The target is the anti-sigma factor antagonist from Nonomuraea: MQRGDSDALVRLTGDLDKLTAPLLKDALVRLFTEGRVAVVIDVAELDFCDSSGLWVLVEHQRRVSAHAGSLGIVNVHGVLQRVLDVTGLKAAFDRVVPAEL

The starting nanobody, numbered sequentially along its chain, is: EVQLVESGGGVVQPGGSLRLSCAASGFTFSSILMYWYRQAAGIERELIASISSRGRIYYVDSVKGRFTISRDNSENTMYLQMNSLRAEDTGLYYCAAVQDPGGLTVVVEDDLYWGQGTLVTVSS

Co-folded model of the target and the binder:
Amino acid sequence: MQRGDSDALVRLTGDLDKLTAPLLKDALVRLFTEGRVAVVIDVAELDFCDSSGLWVLVEHQRRVSAHAGSLGIVNVHGVLQRVLDVTGLKAAFDRVVPAEL
Amino acid sequence: EVQLVESGGGVVQPGGSLRLSCAASGFTFSSILMYWYRQAAGIERELIASISSRGRIYYVDSVKGRFTISRDNSENTMYLQMNSLRAEDTGLYYCAAVQDPGGLTVVVEDDLYWGQGTLVTVSS
Repeated sequence: MQRGDSDALVRLTGDLDKLTAPLLKDALVRLFTEGRVAVVIDVAELDFCDSSGLWVLVEHQRRVSAHAGSLGIVNVHGVLQRVLDVTGLKAAFDRVVPAEL
Repeated sequence: EVQLVESGGGVVQPGGSLRLSCAASGFTFSSILMYWYRQAAGIERELIASISSRGRIYYVDSVKGRFTISRDNSENTMYLQMNSLRAEDTGLYYCAAVQDPGGLTVVVEDDLYWGQGTLVTVSS
């Protein structure tokens, strides 16, 4: 069983931007304080992501990596895919999986 | 006291149709994001469709074009119309829900409310 490779699946729905980024950060910090450091973010239902949102993800990857954890992103599409491509920050994450067509 | 009650499961032949319902109660003054999950024998429960309070809809590929999710916000009831059913659609169908504050919903599965499930059997 490979479920032990992930301590939490976090599904995002809506817009990840300056106004909403604190909601994600708070949820991720909660997982971290619970000792859940192998995290997968499912963005299939994410409509928008800007640099504020991306920063939350990068910061958390750095946080969990320092504690033998990982942060993966699955079902990447749309604006987040374009932002990752333009910035080259795909390499900052432990796993980035595009959405299927 | 949150409750989710599924209904509409049953036995159908391949190619047949069923309509599932999920009545949500105990939520006050909040919008909810609702999901259908299914669990076939021997595998983990999987998300198959979701619908937000504002009508945003998502389907996994295996059900696109065959299943239609909808909701009646005045009744806090979600529906799943299942057409062109196949043997691999057999399983226990669960309704799930979480508060949807708008803007962004962050869902950890620990935080979902779950129904008890309704059984769908597609027999050939």

All structures and binding effects described here were predicted by computation, not measured.

The first trial made the change Asp111Glu in the binder's CDR3, where the aspartate formed a salt bridge with target Arg30. Predicted binding was much stronger, and this variant became the parent, the best design so far and the base for further changes. Glu111 bridged to both target Arg30 and Arg36, despite lying near the target's like-charged Glu34. Binder Tyr35 also gained packing against target Arg11, and binder Glu109 gained packing and a backbone hydrogen bond with target Leu9. The extra methylene probably let the carboxylate reach both arginines.

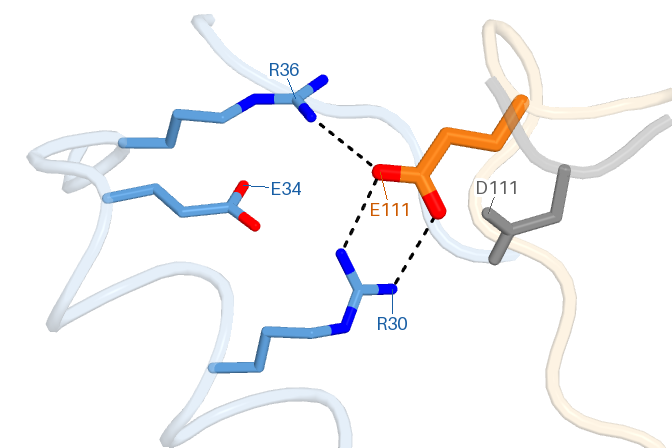
Asp111Glu, with the old side chain in gray, the new one in orange, and target Arg30, Glu34 and Arg36 in blue. Each close-up shows one of several predicted models, with close polar atoms joined by dashes; only those that persist from model to model count as bonds in the text.

Next came Tyr58Arg/Gly103Thr. Tyr58 in CDR2 rested against target Ala44 and Glu45, while Gly103 in CDR3 shared a backbone hydrogen bond with target Asp15. Computed binding went down sharply, and neither change was kept. Thr103 preserved the backbone bond, but Arg58 touched only Ala44, and binder Arg56 lost its salt bridge to Glu45. The lost contacts point toward position 58, although this pairing could not separate the two changes.

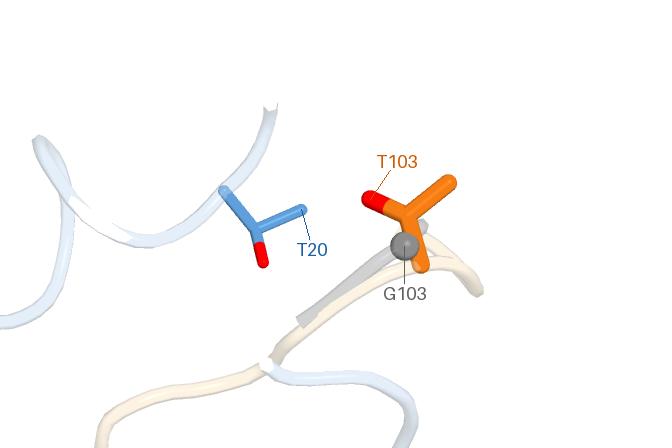
Gly103Thr, shown with target Thr20.

Glu109Asp shortened a CDR3 residue that packed against target Leu9, paired with its backbone and formed a salt bridge with target Arg11. Predicted binding was far weaker, so the parent stayed. Asp109 still hydrogen-bonded to Leu9, but its salt bridge moved to target Arg36. Arg11 paired with binder Asp110 instead and lost its packing against binder Tyr35 and Leu47. Glutamate's length seems to have supported the arrangement around that arginine.

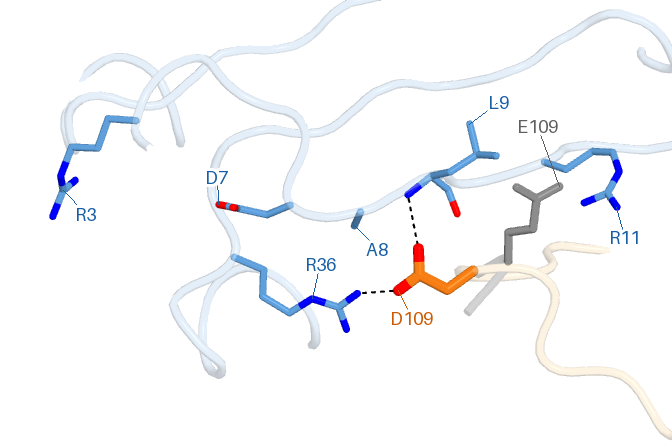
Glu109Asp, with nearby target residues including Leu9, Arg11 and Arg36.

Asp110Phe put an aromatic ring in place of a CDR3 carboxylate that paired with target Arg36. Computed binding went down steeply, and the change was dropped. Phe110 found no stable contact, and the salt bridges from binder Glu109 to target Arg11 and from binder Glu111 to Arg36 disappeared too. The aspartate may have helped position this whole acidic stretch against the target's arginines.

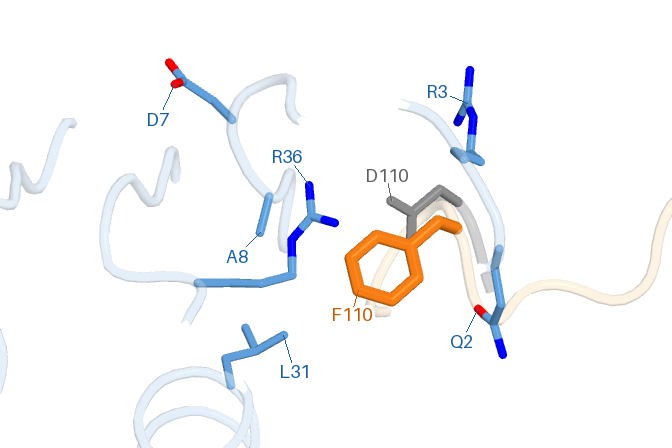
Asp110Phe, with target residues including Arg3, Asp7, Leu31 and Arg36.

With Tyr58His, a smaller, more polar ring replaced the one lying against target Ala44 and Glu45. The result was much weaker predicted binding, and the parent kept its tyrosine. His58 packed only against Glu45, which lost its salt bridge to binder Arg56. Histidine was probably too small to cover both residues of this target loop.

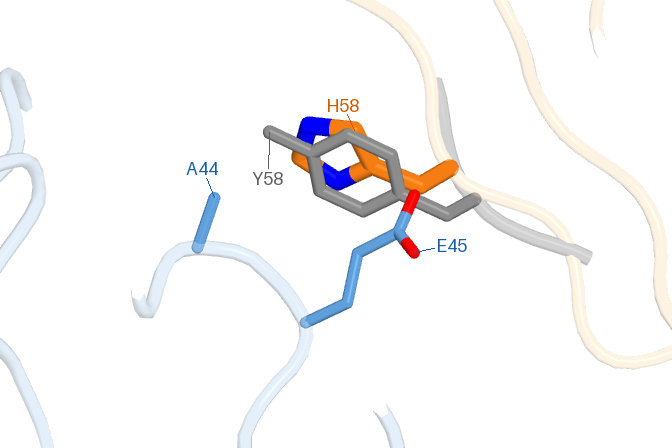
Tyr58His beside target Ala44 and Glu45.

Val98Thr/Gln99Glu altered two residues at the start of CDR3, neither in steady contact with the target. Computed binding went up, and both changes entered the parent. The new side chains made no lasting contacts either, so the interface does not explain the gain. An effect on loop shape or overall charge is possible, and neither change can be credited alone.

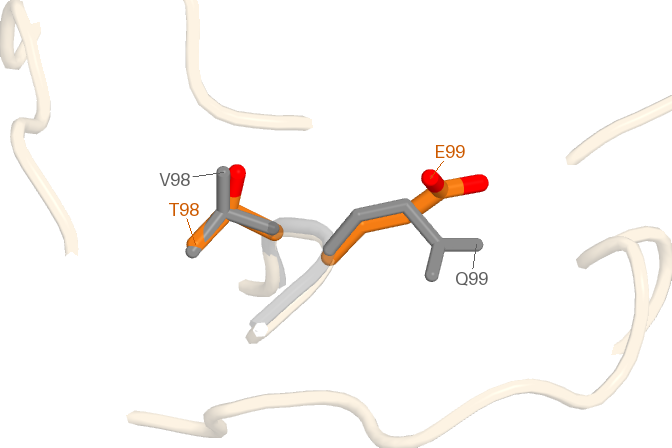
Val98Thr/Gln99Glu, with no target residue close enough to be drawn.

In CDR1, Ile32Tyr replaced a residue that had no persistent contact with the target. Predicted binding was stronger, and the change was carried forward. Tyr32 also stayed off the target, but binder Val107 now packed against target Arg11. The tyrosine may have acted indirectly, by influencing how CDR3 sat.

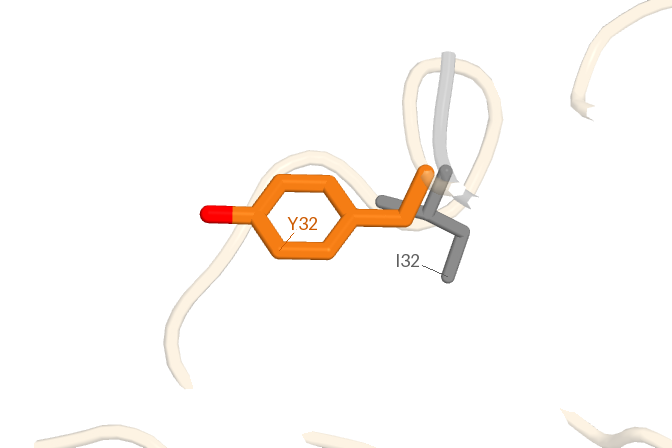
Ile32Tyr, with no target residue within drawing distance.

Val108Trp enlarged a CDR3 side chain that leaned on Leu31 in a target helix. Computed binding went down a long way, and valine stayed. Trp108 spread across target Val10, Ala27, Arg30 and Leu31, but its neighbours were disturbed. Binder Val106 traded target Leu23 for Ala27, and binder Val107 and Glu109 stopped packing against target Arg11 and Leu9, respectively. The bulky indole probably made its contacts at the expense of the loop's fit.

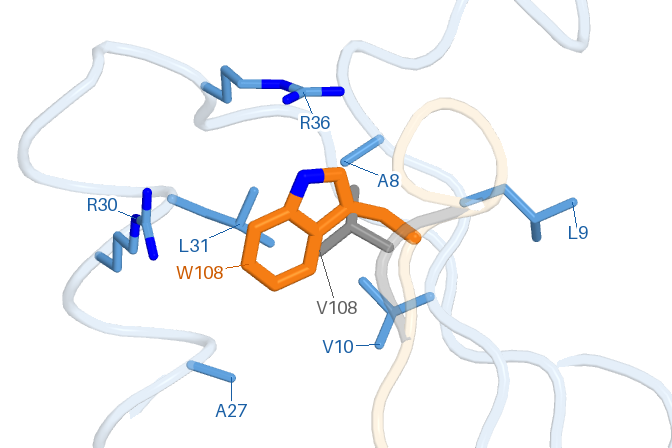
Val108Trp among target residues including Val10, Ala27, Arg30 and Leu31.

The next trial was Tyr35Asn/Thr105Ile. Tyr35 in CDR1 lay against target Arg11, and Thr105 in CDR3 paired backbone to backbone with target Thr13. Predicted binding was weaker, leaving the parent as it was. Asn35 hydrogen-bonded to Arg11, while Ile105 kept the backbone bond and added packing against Thr13. However, binder Leu33 lost contact with Thr13, and binder Glu109 lost its bridge to Arg11. The new contacts may have displaced more useful ones, with either change possibly responsible.

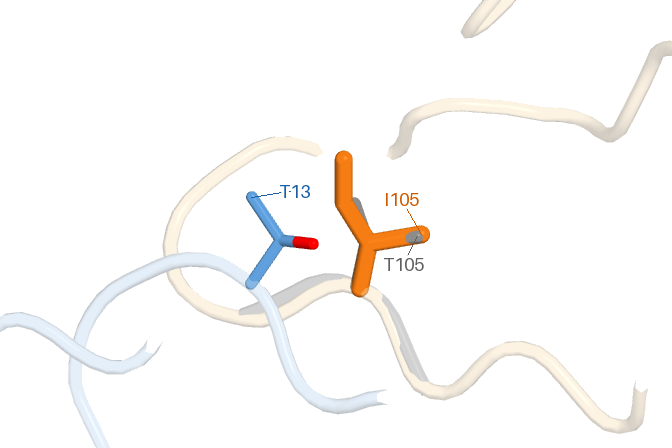
Thr105Ile next to target Thr13.

Asp110Leu swapped the binder aspartate that bridged to target Arg36 for a nonpolar residue of similar shape. Computed binding went down markedly, and the change was discarded. Leu110 only grazed Arg36, binder Glu111 lost its own bridge to that arginine, and the nanobody shifted on the target. Together with the phenylalanine result, this suggests that the position needed its negative charge.

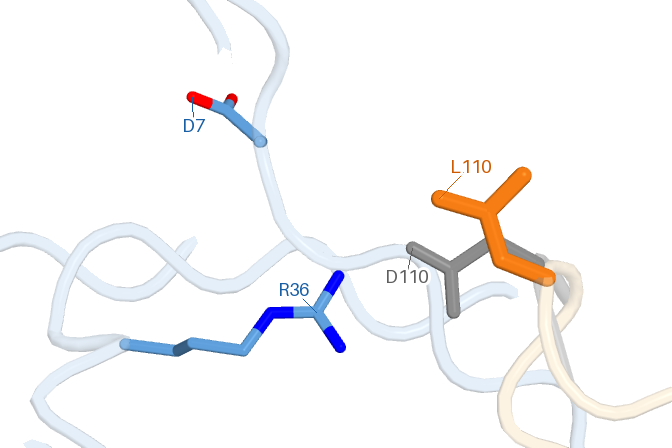
Asp110Leu with target Asp7 and Arg36.

Glu109Ser/Glu111Asp shortened two CDR3 side chains. In the parent, Glu109 bridged to target Arg3 and Arg11 and contacted target Leu9, while Glu111 bridged to target Arg30 and Arg36. Predicted binding came out weaker, so both glutamates remained. Ser109 kept the backbone bond to Leu9 and hydrogen-bonded to Arg36, whereas Asp111 held no steady contact. Binder Tyr35, Tyr37 and Val107 also lost contacts with Arg11. Missing salt bridges at either position could have contributed.

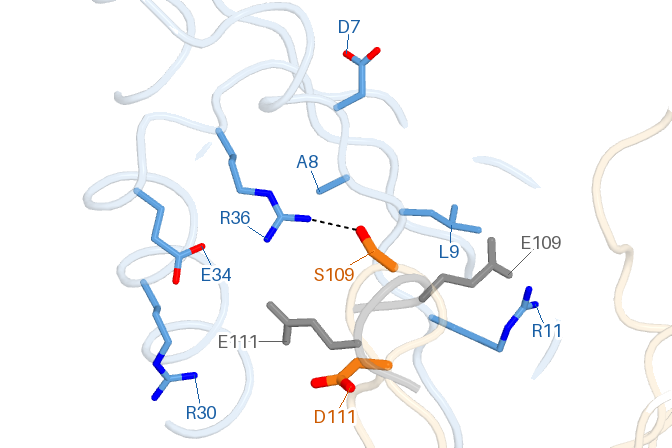
Glu109Ser/Glu111Asp, with target residues including Leu9, Arg11, Arg30 and Arg36.

Glu111Trp replaced the binder carboxylate that paired with target Arg30 and Arg36 and sat near target Glu34. This made predicted binding far weaker, and it was not kept. Trp111 lay across target Ala27, Arg30 and Leu31 and hydrogen-bonded to Glu34, while binder Tyr35 and Val107 lost their packing against target Arg11. New packing and relief from a like charge apparently could not make up for the salt bridges.

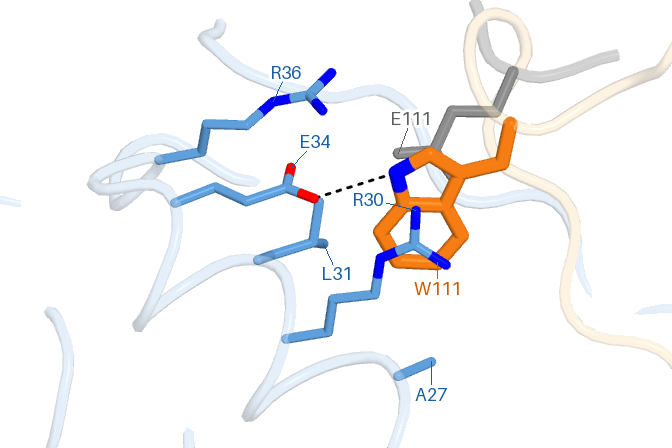
Glu111Trp with target Ala27, Arg30, Leu31, Glu34 and Arg36.

Leu104Lys introduced a positive charge where a CDR3 leucine nestled against target Asp15 and Thr20. Computed binding went down heavily, and the parent was retained. The nanobody adopted a different pose, with the backbone of Lys104 hydrogen-bonding to target Arg11 and Thr13. Leucine's nonpolar packing probably helped anchor this end of the loop.

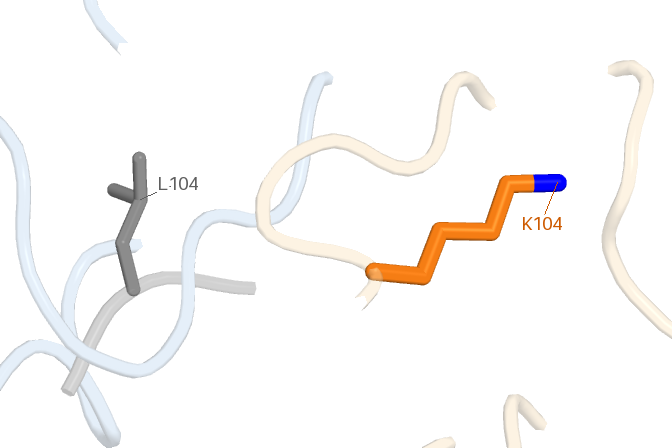
Leu104Lys, with the old binder laid onto the new pose and no target residue close enough to be drawn.

Tyr58Arg was then tried alone, replacing the binder ring that covered target Ala44 and Glu45. Predicted binding was much weaker, and tyrosine stayed. Arg58 packed against Glu45 and gained a salt bridge to target Asp47, but no longer touched Ala44. A complementary charge seems to have been a poor substitute for a broad, flat ring.

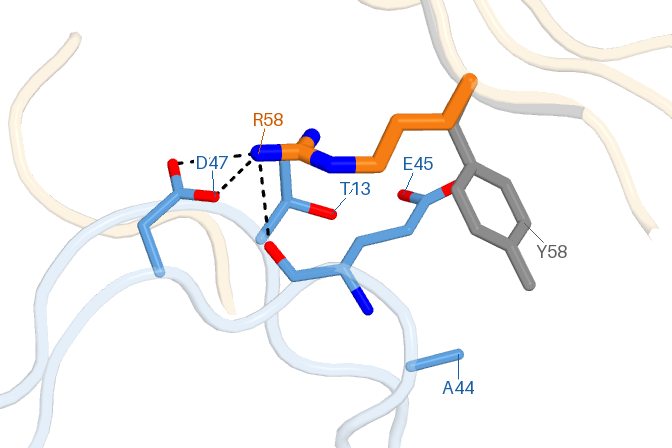
Tyr58Arg with target Thr13, Ala44, Glu45 and Asp47.

Leu104Asn/Glu109Gln placed amides at two CDR3 positions. The leucine had touched target Asp15 and Thr20, and the glutamate had engaged target Arg3, Leu9 and Arg11. Computed binding went down greatly, and the pair was set aside. The variant could not be placed reliably on the target, so its contacts are unknown. Losing nonpolar packing and a charge together may have loosened both ends of the binding segment.

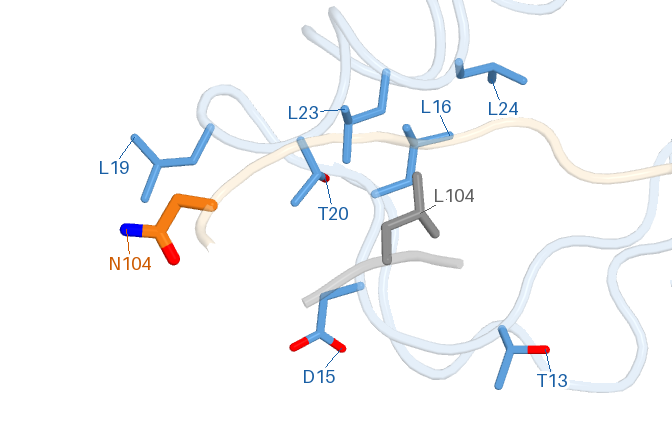
Leu104Asn, with the variant laid onto the earlier design's pose, near target residues including Asp15, Leu16 and Thr20.

Tyr58His/Val107Asp combined changes in CDR2 and CDR3. Tyr58 contacted target Ala44 and Glu45, while Val107 packed against target Arg11 and paired with its backbone. Predicted binding was far weaker, and neither change was adopted. His58 kept Glu45 and hydrogen-bonded to target Asp47 but lost Ala44. Asp107 retained only the backbone bond, forming no salt bridge with Arg11. Since Tyr58His alone had been costly in an earlier parent, the aspartate's share is unclear.

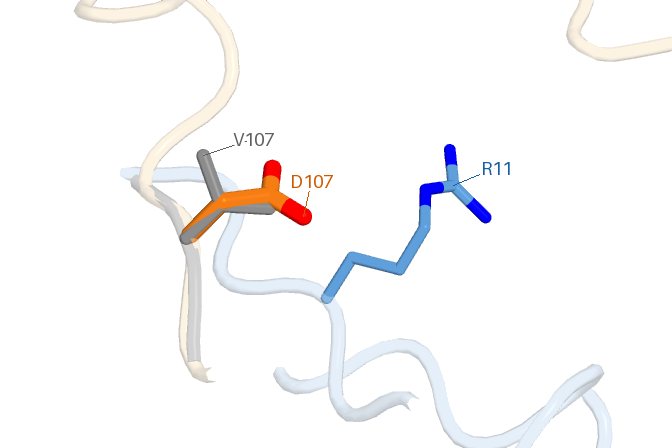
Val107Asp beside target Arg11.

Val107Thr/Glu111Asp changed the binder valine lying against target Arg11 and the binder glutamate spanning target Arg30 and Arg36. Computed binding went down, and the parent stood. Thr107 kept the backbone bond but lost the packing, and Asp111 reached only Arg30. Target Arg3 also switched partners, from binder Glu109 to Asp110. The shorter acid's limited reach fits the first trial, though the threonine may have contributed.

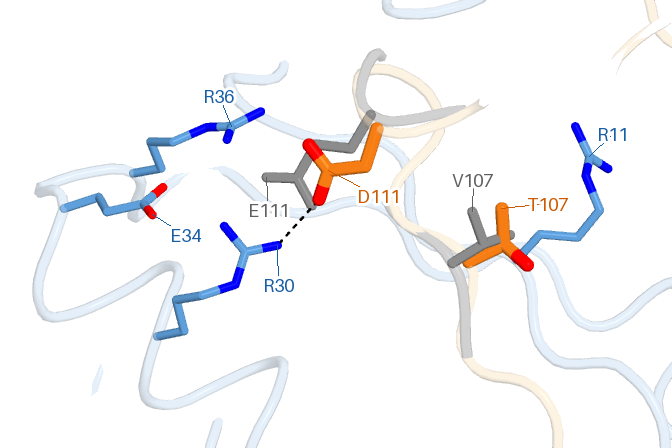
Val107Thr/Glu111Asp with target Arg11, Arg30, Glu34 and Arg36.

The best design overall carried Ile32Tyr/Val98Thr/Gln99Glu/Asp111Glu, with a confidently modelled interface and much stronger predicted binding than the start. Its sequence is: EVQLVESGGGVVQPGGSLRLSCAASGFTFSSYLMYWYRQAAGIERELIASISSRGRIYYVDSVKGRFTISRDNSENTMYLQMNSLRAEDTGLYYCAATEDPGGLTVVVEDELYWGQGTLVTVSS

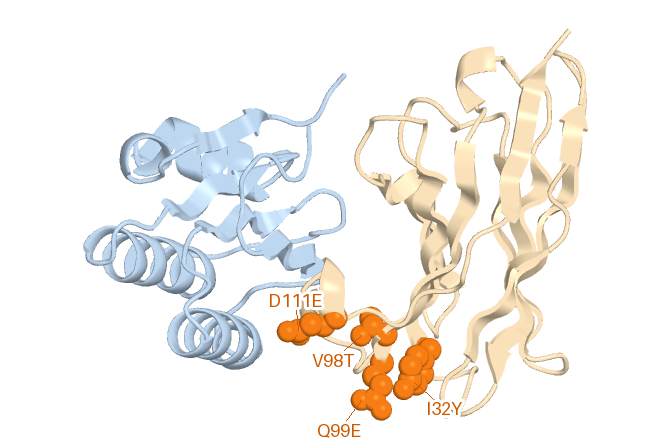
The whole final complex, with the target in pale blue, the binder in pale orange and the side chains that differ from the start as orange spheres.

Against this target, the predictions favor a CDR3 that runs alongside a target strand, with binder Gly103, Thr105, Val107 and Glu109 pairing with the backbone of target Asp15, Thr13, Arg11 and Leu9. Between them, they favor modest aliphatic side chains: binder Leu104 against target Asp15 and Thr20, Val106 against target Leu12, Leu23 and Leu24, and Val108 against target Leu31. The binder's acidic run of Glu109, Asp110 and Glu111 meets target Arg3, Arg11, Arg30 and Arg36, with glutamate's reach preferred at 109 and 111.

Outside CDR3, the predictions favor binder Tyr58 over target Ala44 and Glu45, and the best design keeps binder Tyr35, Tyr37 and Leu47 around target Arg11. Binder Tyr32 and the Thr98/Glu99 pair are favored without direct contact. The changes to avoid in the binder are tryptophan at 108 or 111, nonpolar residues at 110, lysine at 104, and histidine or arginine at 58. Several of these made new contacts of their own, yet predicted binding was much weaker as existing packing or salt bridges gave way.